# Reviewing a minibinder against ureidoglycolate hydrolase

A phenylalanine on a strand of ureidoglycolate hydrolase lies against both a leucine and an isoleucine of the starting binder. It belongs to a nonpolar patch bordered by polar loops, which the 63-residue minibinder meets with its first two helices. Structures and effects on binding are all computed, not measured, and may be mistaken.

Target sequence: MIYTSSKSPPVRRRLARKDQRDKISMHEKSIKIQPLTQANFAPFGDVIEKDNHDFFPINQGLTERYHALSLAQVSGENVAVGMSIFHNLCATEIPFKIDMLERHPYGSQSFIPLQQQQFIIIVALPLDQTQPDEQQIFAFLSNGKQGITYHQGVWHHPLITLEANSDFLVVDRIGEGKNCDVHDLVESRWVVE

Starting binder: DLEEFIERQIRTAEILMEFFGVSYNNPFFREGLRIFFEYLFSISGYSEEDLERLMRELERKFG

Predicted complex (target, then binder):
Amino acid sequence: MIYTSSKSPPVRRRLARKDQRDKISMHEKSIKIQPLTQANFAPFGDVIEKDNHDFFPINQGLTERYHALSLAQVSGENVAVGMSIFHNLCATEIPFKIDMLERHPYGSQSFIPLQQQQFIIIVALPLDQTQPDEQQIFAFLSNGKQGITYHQGVWHHPLITLEANSDFLVVDRIGEGKNCDVHDLVESRWVVE
Amino acid sequence: DLEEFIERQIRTAEILMEFFGVSYNNPFFREGLRIFFEYLFSISGYSEEDLERLMRELERKFG
């Protein structure tokens, strides 16, 4: 590494990252990725993690229970909370562009990484009962020890992963009816480091 | 501008109260909201004084 980092191979990698940033037009809007925390995710949902949470011992002290880190929400008749695996095939490179958000009006949706992988969370505050606020879109990077739950009806982008073949346990509504609203952004957003 | 930003966050708070099914007097909601707005104002380039102005408006309107 030190031998090759001076004048030859690192230049190509550094230029590639710089070139990607230089390709984002100054006319295009961008969202800077921030670390995921309970505080900055609070209006959007729960961060599922052990850090900074209380626990109590069970099983004669052999198990520490981090109790009720998130509660699933479902609405409607003949519904259940289900568990599915999302297998994301491809890694997304940073920077990348988004042009839509979605929401699930009848239930919460949890994503728990099964491989301790980091992933990108993109959410928006509401503008009104039917639309996201395109001026208040946020991007977060999980730390590898964190899952999330989107609260029912929260505007978010579909799963973005940084490694190929990335598996998540997904906990969400199983039931009849349309449960996915889509909002196309008036202007696309670049998501950048 | 700051005035428009504050009005936007007042509307956001109102929507979030409906979303969570709580009133502003719920202490967990109020604390969570303050912490998030501290973050939001910081990344938006507004001062702590600007944040306190928002918090006073929320207390007056919903407190």

Binder helix 1 runs along the target's loop residues from L125 to Q136 and also reaches H151. Helix 2 covers the target's helical A39, N40, P43 and F44, along with the strand residues F138, the phenylalanine above, and F140. Each candidate is built on and compared with the reference, meaning the best design so far.

## 1. R8Q

After R8Q, the binder is predicted to bind more loosely. On binder helix 1, R8 forms a salt bridge with target D133, hydrogen-bonds to Q135 and rests against Q135 and Q136. Glutamine, shorter and neutral, only grazes target L127, D133 and Q136. The missing charge and reach plausibly explain the loss, and the starting design remains the reference.

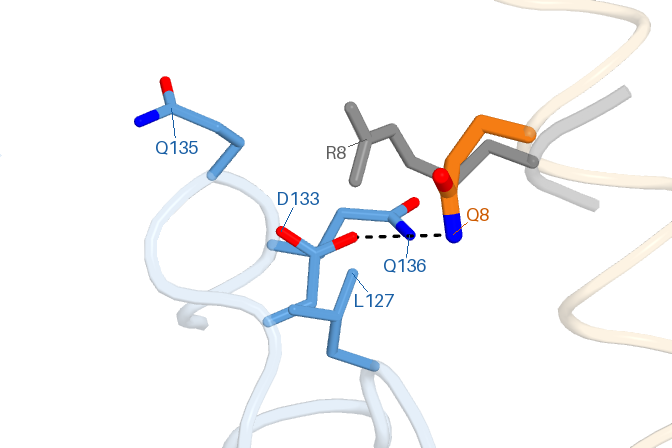
Binder change R8Q near target L127, D133, Q135 and Q136, with the old side chain gray, the new one orange and target residues blue. In every panel, a dashed line is a polar contact in that particular model; the text follows the consensus of the predictions, so the two can differ.

## 2. F20R

The F20R variant is expected to bind much more strongly. Binder F20, on helix 1, simply leans on target H151, whereas arginine keeps that contact and adds a hydrogen bond. The histidine seems to suit a long partner with a polar tip. Binder F36 also reaches target F138, but it does so with R8Q too, making that a less likely explanation. F20R enters the reference.

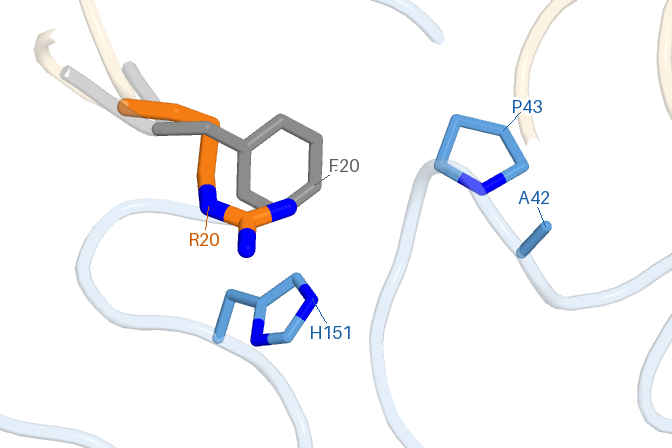
Binder change F20R with target A42, P43 and H151.

## 3. R8N, E18L and F19V

The way I see it, R8N, E18L and F19V together are a large predicted loss for binding. On helix 1, N8 has no lasting target contact, so the salt bridge to D133 is gone. L18 and V19 both lie against target Q129, but the hydrogen bond from E18 disappears. Binder Q9 also loses its bond to target Q136, and binder Y39 leaves F140. Lost polar pairing is a likely cause, though no single change can be blamed. None is kept.

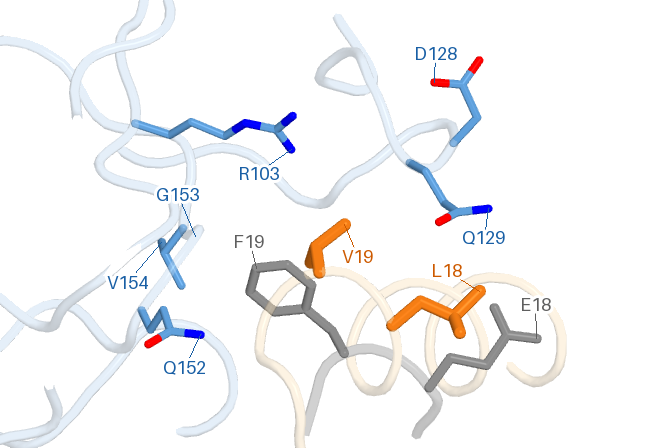
Binder changes F19V and E18L with target R103, D128, Q129 and Q152 to V154.

## 4. R20L

The computed binding call for R20L is a large loss. Leucine still touches target H151 but cannot hydrogen-bond through its side chain. Other contacts shift, with binder Y39 trading target N40 and F140 for Q34 and F138. Since phenylalanine also trails arginine here, nonpolar contact with H151 appears insufficient. R20 stays.

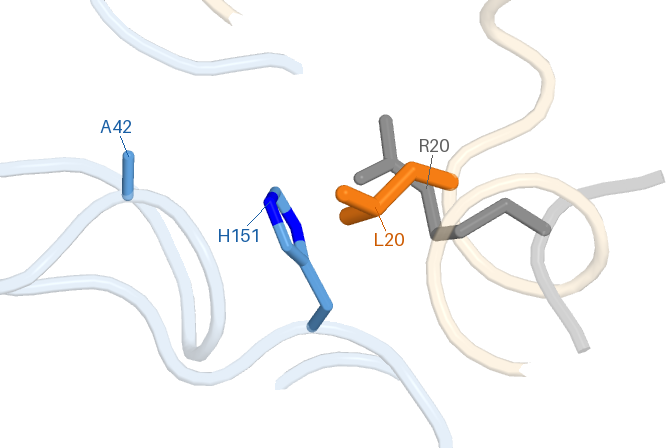
Binder change R20L beside target A42 and H151.

## 5. L40I

After L40I, the binder is predicted to bind far more loosely. Both side chains sit against target F138 from helix 2, so the contacts do not explain the drop. Isoleucine branches at the beta carbon, next to the backbone, which may suit the helix or the fit against the ring less well. The reference keeps L40.

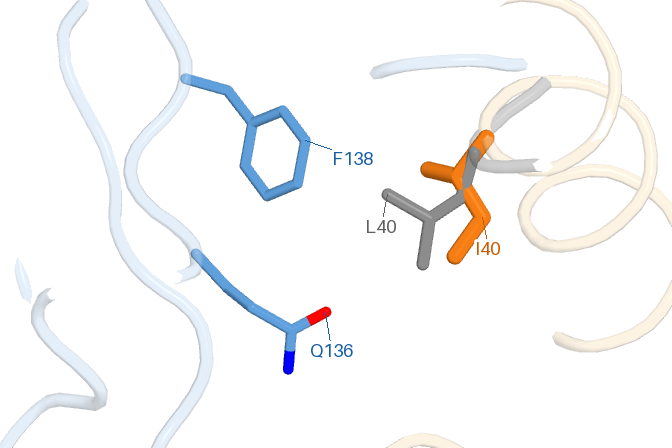
Binder change L40I next to target Q136 and F138.

## 6. F36H

The F36H variant is expected to bind much less strongly. From helix 2, binder F36 fits among target N40, P43, F44, L125 and F138. With histidine, the complex has no reliable modelled arrangement, so no new contacts can be described. A smaller, polar ring is presumably a poor match for this largely hydrophobic surface. F36 stays.

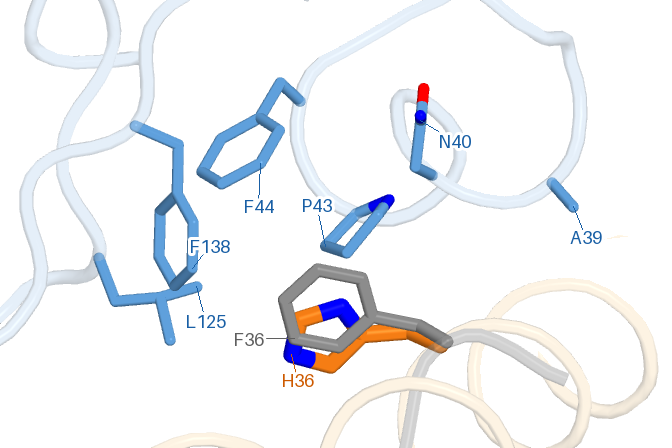
Binder change F36H amid target A39, N40, P43, F44, L125 and F138.

## 7. R20H

I read R20H as a predicted loss for binding. Histidine lies against target H151 without making arginine's hydrogen bond. The penalty is milder than with leucine, but polarity alone does not seem enough, and arginine's length may be what brings a donor into range. The reference is unchanged.

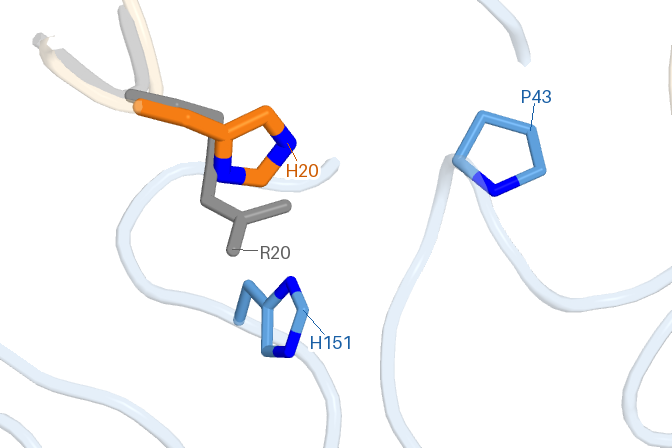
Binder change R20H with target P43 and H151.

## 8. F19Q

For F19Q, the predicted call is a gain in binding. In the reference, binder F19 on helix 1 only brushes target Q129. Glutamine makes light contact with target R103, P126, D128 and Q129. No firm new interaction accounts for the gain, but an amide may suit these mostly polar surroundings better than an underused hydrophobic ring. F19Q is carried forward.

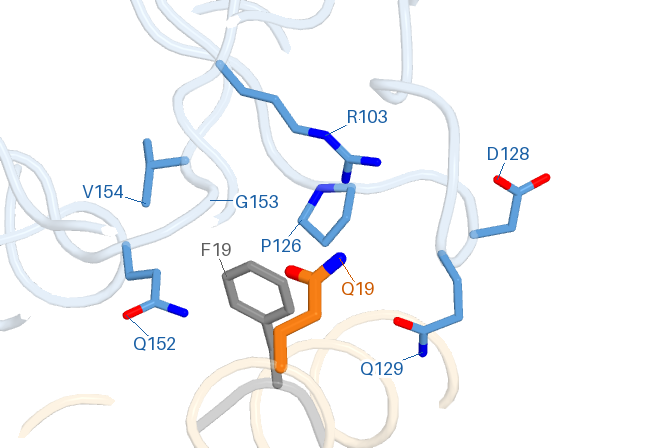
Binder change F19Q near target R103, P126, D128, Q129 and Q152 to V154.

## 9. R8F, L16F and Y39F

After R8F, L16F and Y39F, the binder is expected to bind far more loosely. In the reference, binder R8 pairs with target D133, L16 touches P126, and Y39 on helix 2 touches N40. The candidate yields no dependable placement on the target. Losing the charge at position 8 is a reasonable suspect, as is crowding at 16, but the effects cannot be separated. All three changes are dropped.

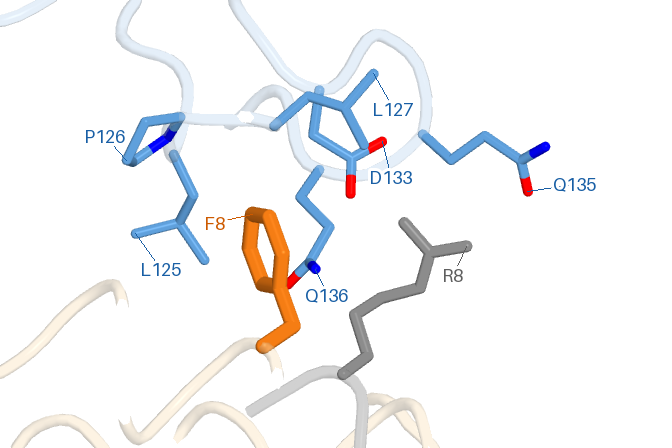
Binder change R8F with target L125, P126, L127, D133, Q135 and Q136.

## 10. I35A

The I35A variant is predicted to bind more strongly. Alanine on helix 2 keeps the contact that isoleucine makes with target A39, and binder L16 now also reaches target P43. Replacing a beta-branched residue with a good helix former may let the binder settle better, although the local contact does not show why. I35A joins the reference.

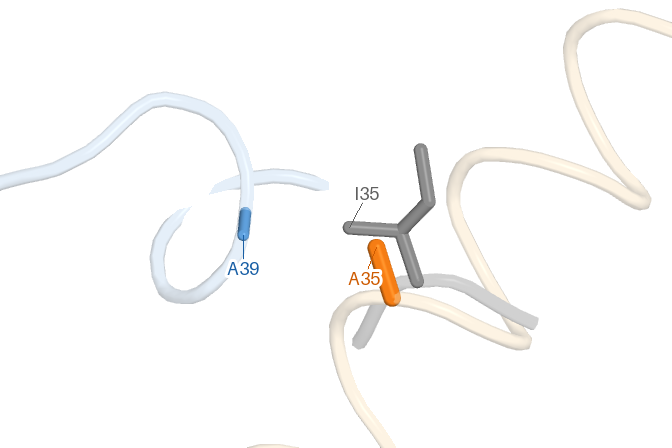
Binder change I35A opposite target A39.

## 11. F28V, Y39F and E57R

As I see it, F28V, Y39F and E57R together are a predicted gain for binding. Position 28 on helix 2 and position 57 on helix 3 have no steady target contact before or after. Binder Y39 touches target N40 and F140, while F39 extends that contact to Q34 and F138. Removing the hydroxyl may let the ring sit closer to the target's phenylalanines. Y39F is not tested alone, however, and the other changes could act through the binder's fold or charge. All three are carried forward.

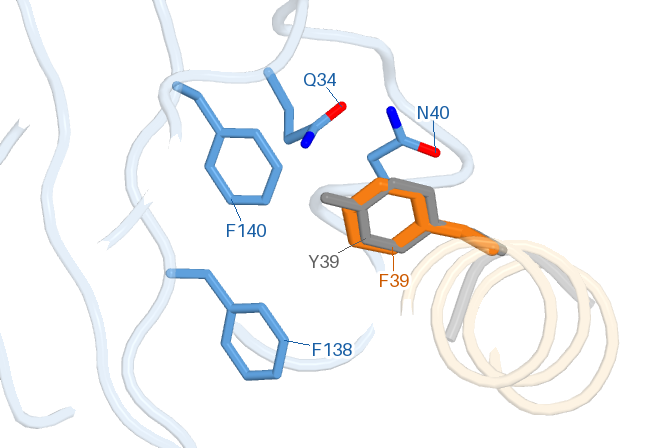
Binder change Y39F among target Q34, N40, F138 and F140.

## 12. Q19E, F39I and L40V

The computed call for Q19E, F39I and L40V is a large loss of binding. Binder Q19 hydrogen-bonds to target Q129 in the current reference, while E19 only skims R103, P126 and the like-charged D128. Binder I39 touches target A39 and N40 but gives up Q34, F138 and F140. V40 still meets target F138, though binder I43 no longer does. Thinner coverage of the aromatic patch and charge repulsion could both contribute. The reference stands.

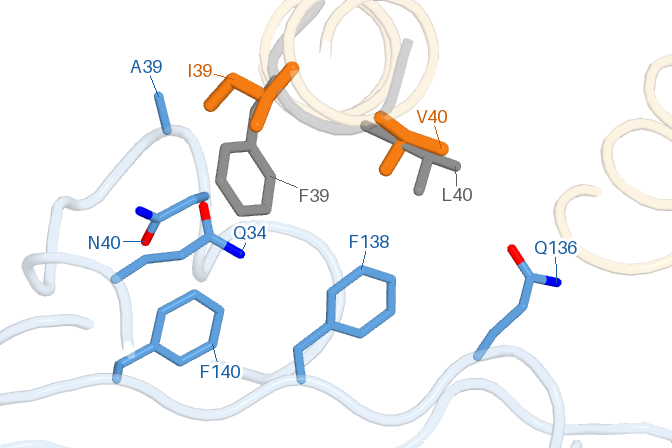
Binder changes F39I and L40V with target Q34, A39, N40, Q136, F138 and F140.

## 13. L16Q, E18A and F39M

After L16Q, E18A and F39M, the binder is predicted to bind more loosely. Binder Q16 stays against target P126 and swaps leucine's nonpolar contact with P43 for a hydrogen bond to its backbone. A18 loses the bond to target Q129. Binder M39 keeps target N40 and F140 but not Q34 or F138, and binder F36 loses N40. The new bond apparently fails to offset these losses, whose individual shares are unknown. None of the changes is kept.

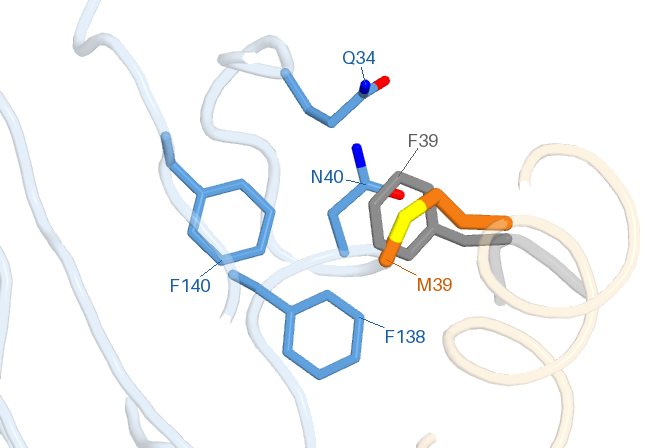
Binder change F39M near target Q34, N40, F138 and F140.

## 14. L40Y

The L40Y variant is expected to bind about as strongly as the reference. Tyrosine keeps leucine's contact with target F138 and also touches and hydrogen-bonds to Q136, as a further bond forms between Q136 and binder T12. These additions bring no clear benefit, perhaps because they displace water from an already solvated amide. Position 40 seems to have room for a larger residue, which points to shape as isoleucine's problem. L40 stays.

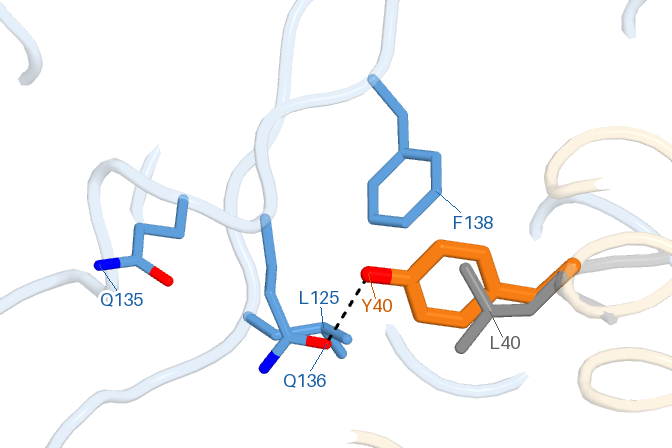
Binder change L40Y with target L125, Q135, Q136 and F138.

## 15. Q9P

To my eye, Q9P is a predicted loss for binding. Binder Q9 hydrogen-bonds to target Q136, whereas proline makes no lasting contact. Binder L16 also leaves target P43, while Q19 settles against P126. Proline lacks a backbone NH and tends to bend helices, so distortion of helix 1 may add to the cost of the missing bond. Q9 is retained.

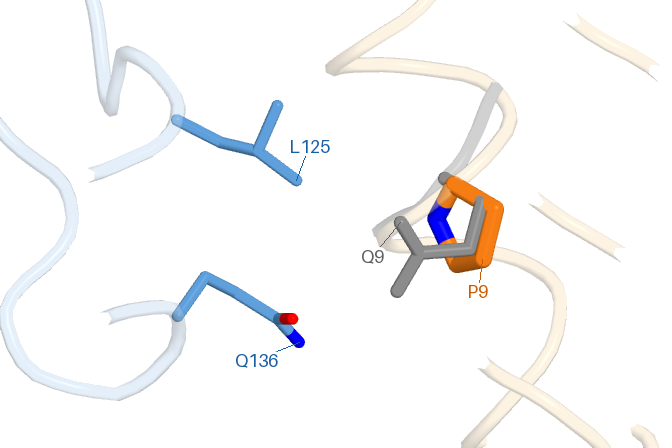
Binder change Q9P beside target L125 and Q136.

## 16. A35M

The predicted binding call for A35M is essentially no change. Methionine touches target A39 just as alanine does. Small size therefore seems unnecessary here. Both residues favor helices and lack isoleucine's beta branch, which could explain why they fare alike. The reference keeps A35.

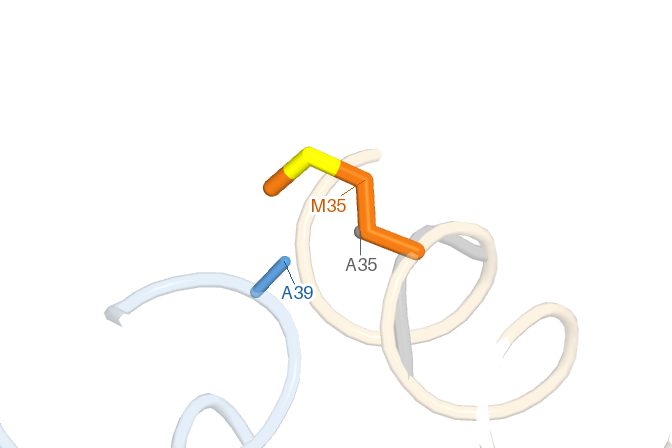
Binder change A35M opposite target A39.

## 17. E18S

After E18S, the binder is predicted to bind about as before. Serine on helix 1 preserves the hydrogen bond that glutamate makes to target Q129, suggesting that neither a negative charge nor a long side chain is required. E18 remains in the reference.

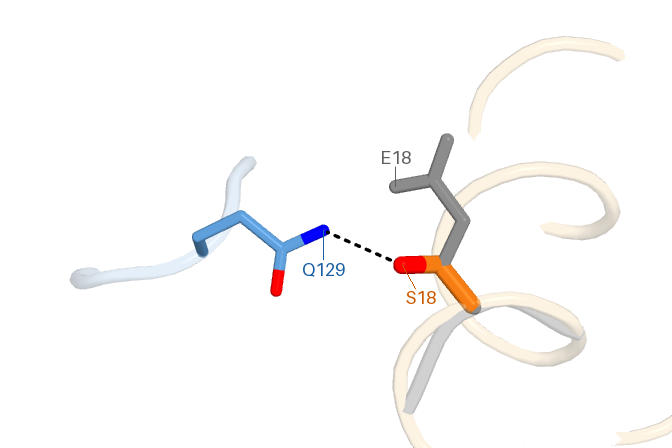
Binder change E18S next to target Q129.

## The resulting design

The best design overall is candidate 11, which carries F19Q, F20R, F28V, I35A, Y39F and E57R. It is predicted to bind far better than the start, with a confidently modelled interface.

Final binder: DLEEFIERQIRTAEILMEQRGVSYNNPVFREGLRAFFEFLFSISGYSEEDLERLMRRLERKFG

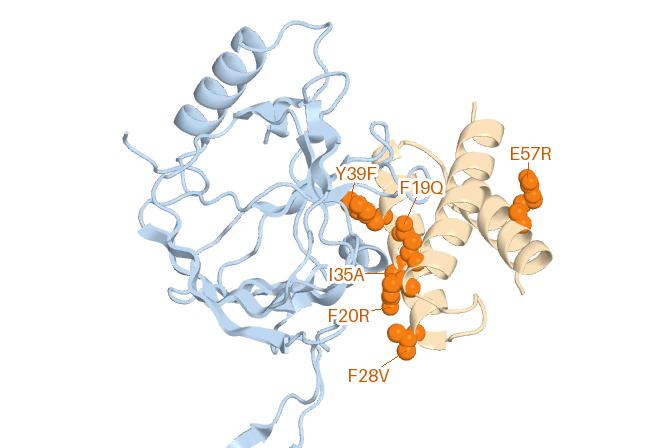
The whole final complex, with the target pale blue, the binder pale orange and side chains that differ from the start shown as orange spheres.

## What this target wants

On binder helix 1, the predictions favor long polar side chains with specific partners: R8 for target D133 and Q135, Q9 for Q136, and R20 for H151. Position 19 prefers glutamine to phenylalanine, and position 18 accepts either glutamate or serine as a partner for target Q129. Binder T12, I15 and L16 cover target L125, P126 and P43, although none is varied alone.

On helix 2, the predictions favor hydrophobic coverage. Binder F36 fills the space among target P43, F44, L125 and F138, and binder L40 and I43 also lie against F138, with tyrosine an equal option at 40. Phenylalanine at 39 spans target F138 and F140, but its support comes only from combined changes. Alanine or methionine suits position 35.

The predictions argue against giving up either arginine at 8 or 20, and against histidine at 36, proline at 9, and isoleucine at 35 or 40. With less certainty, they also discourage glutamate at 19, valine at 40 and nonaromatic residues at 39.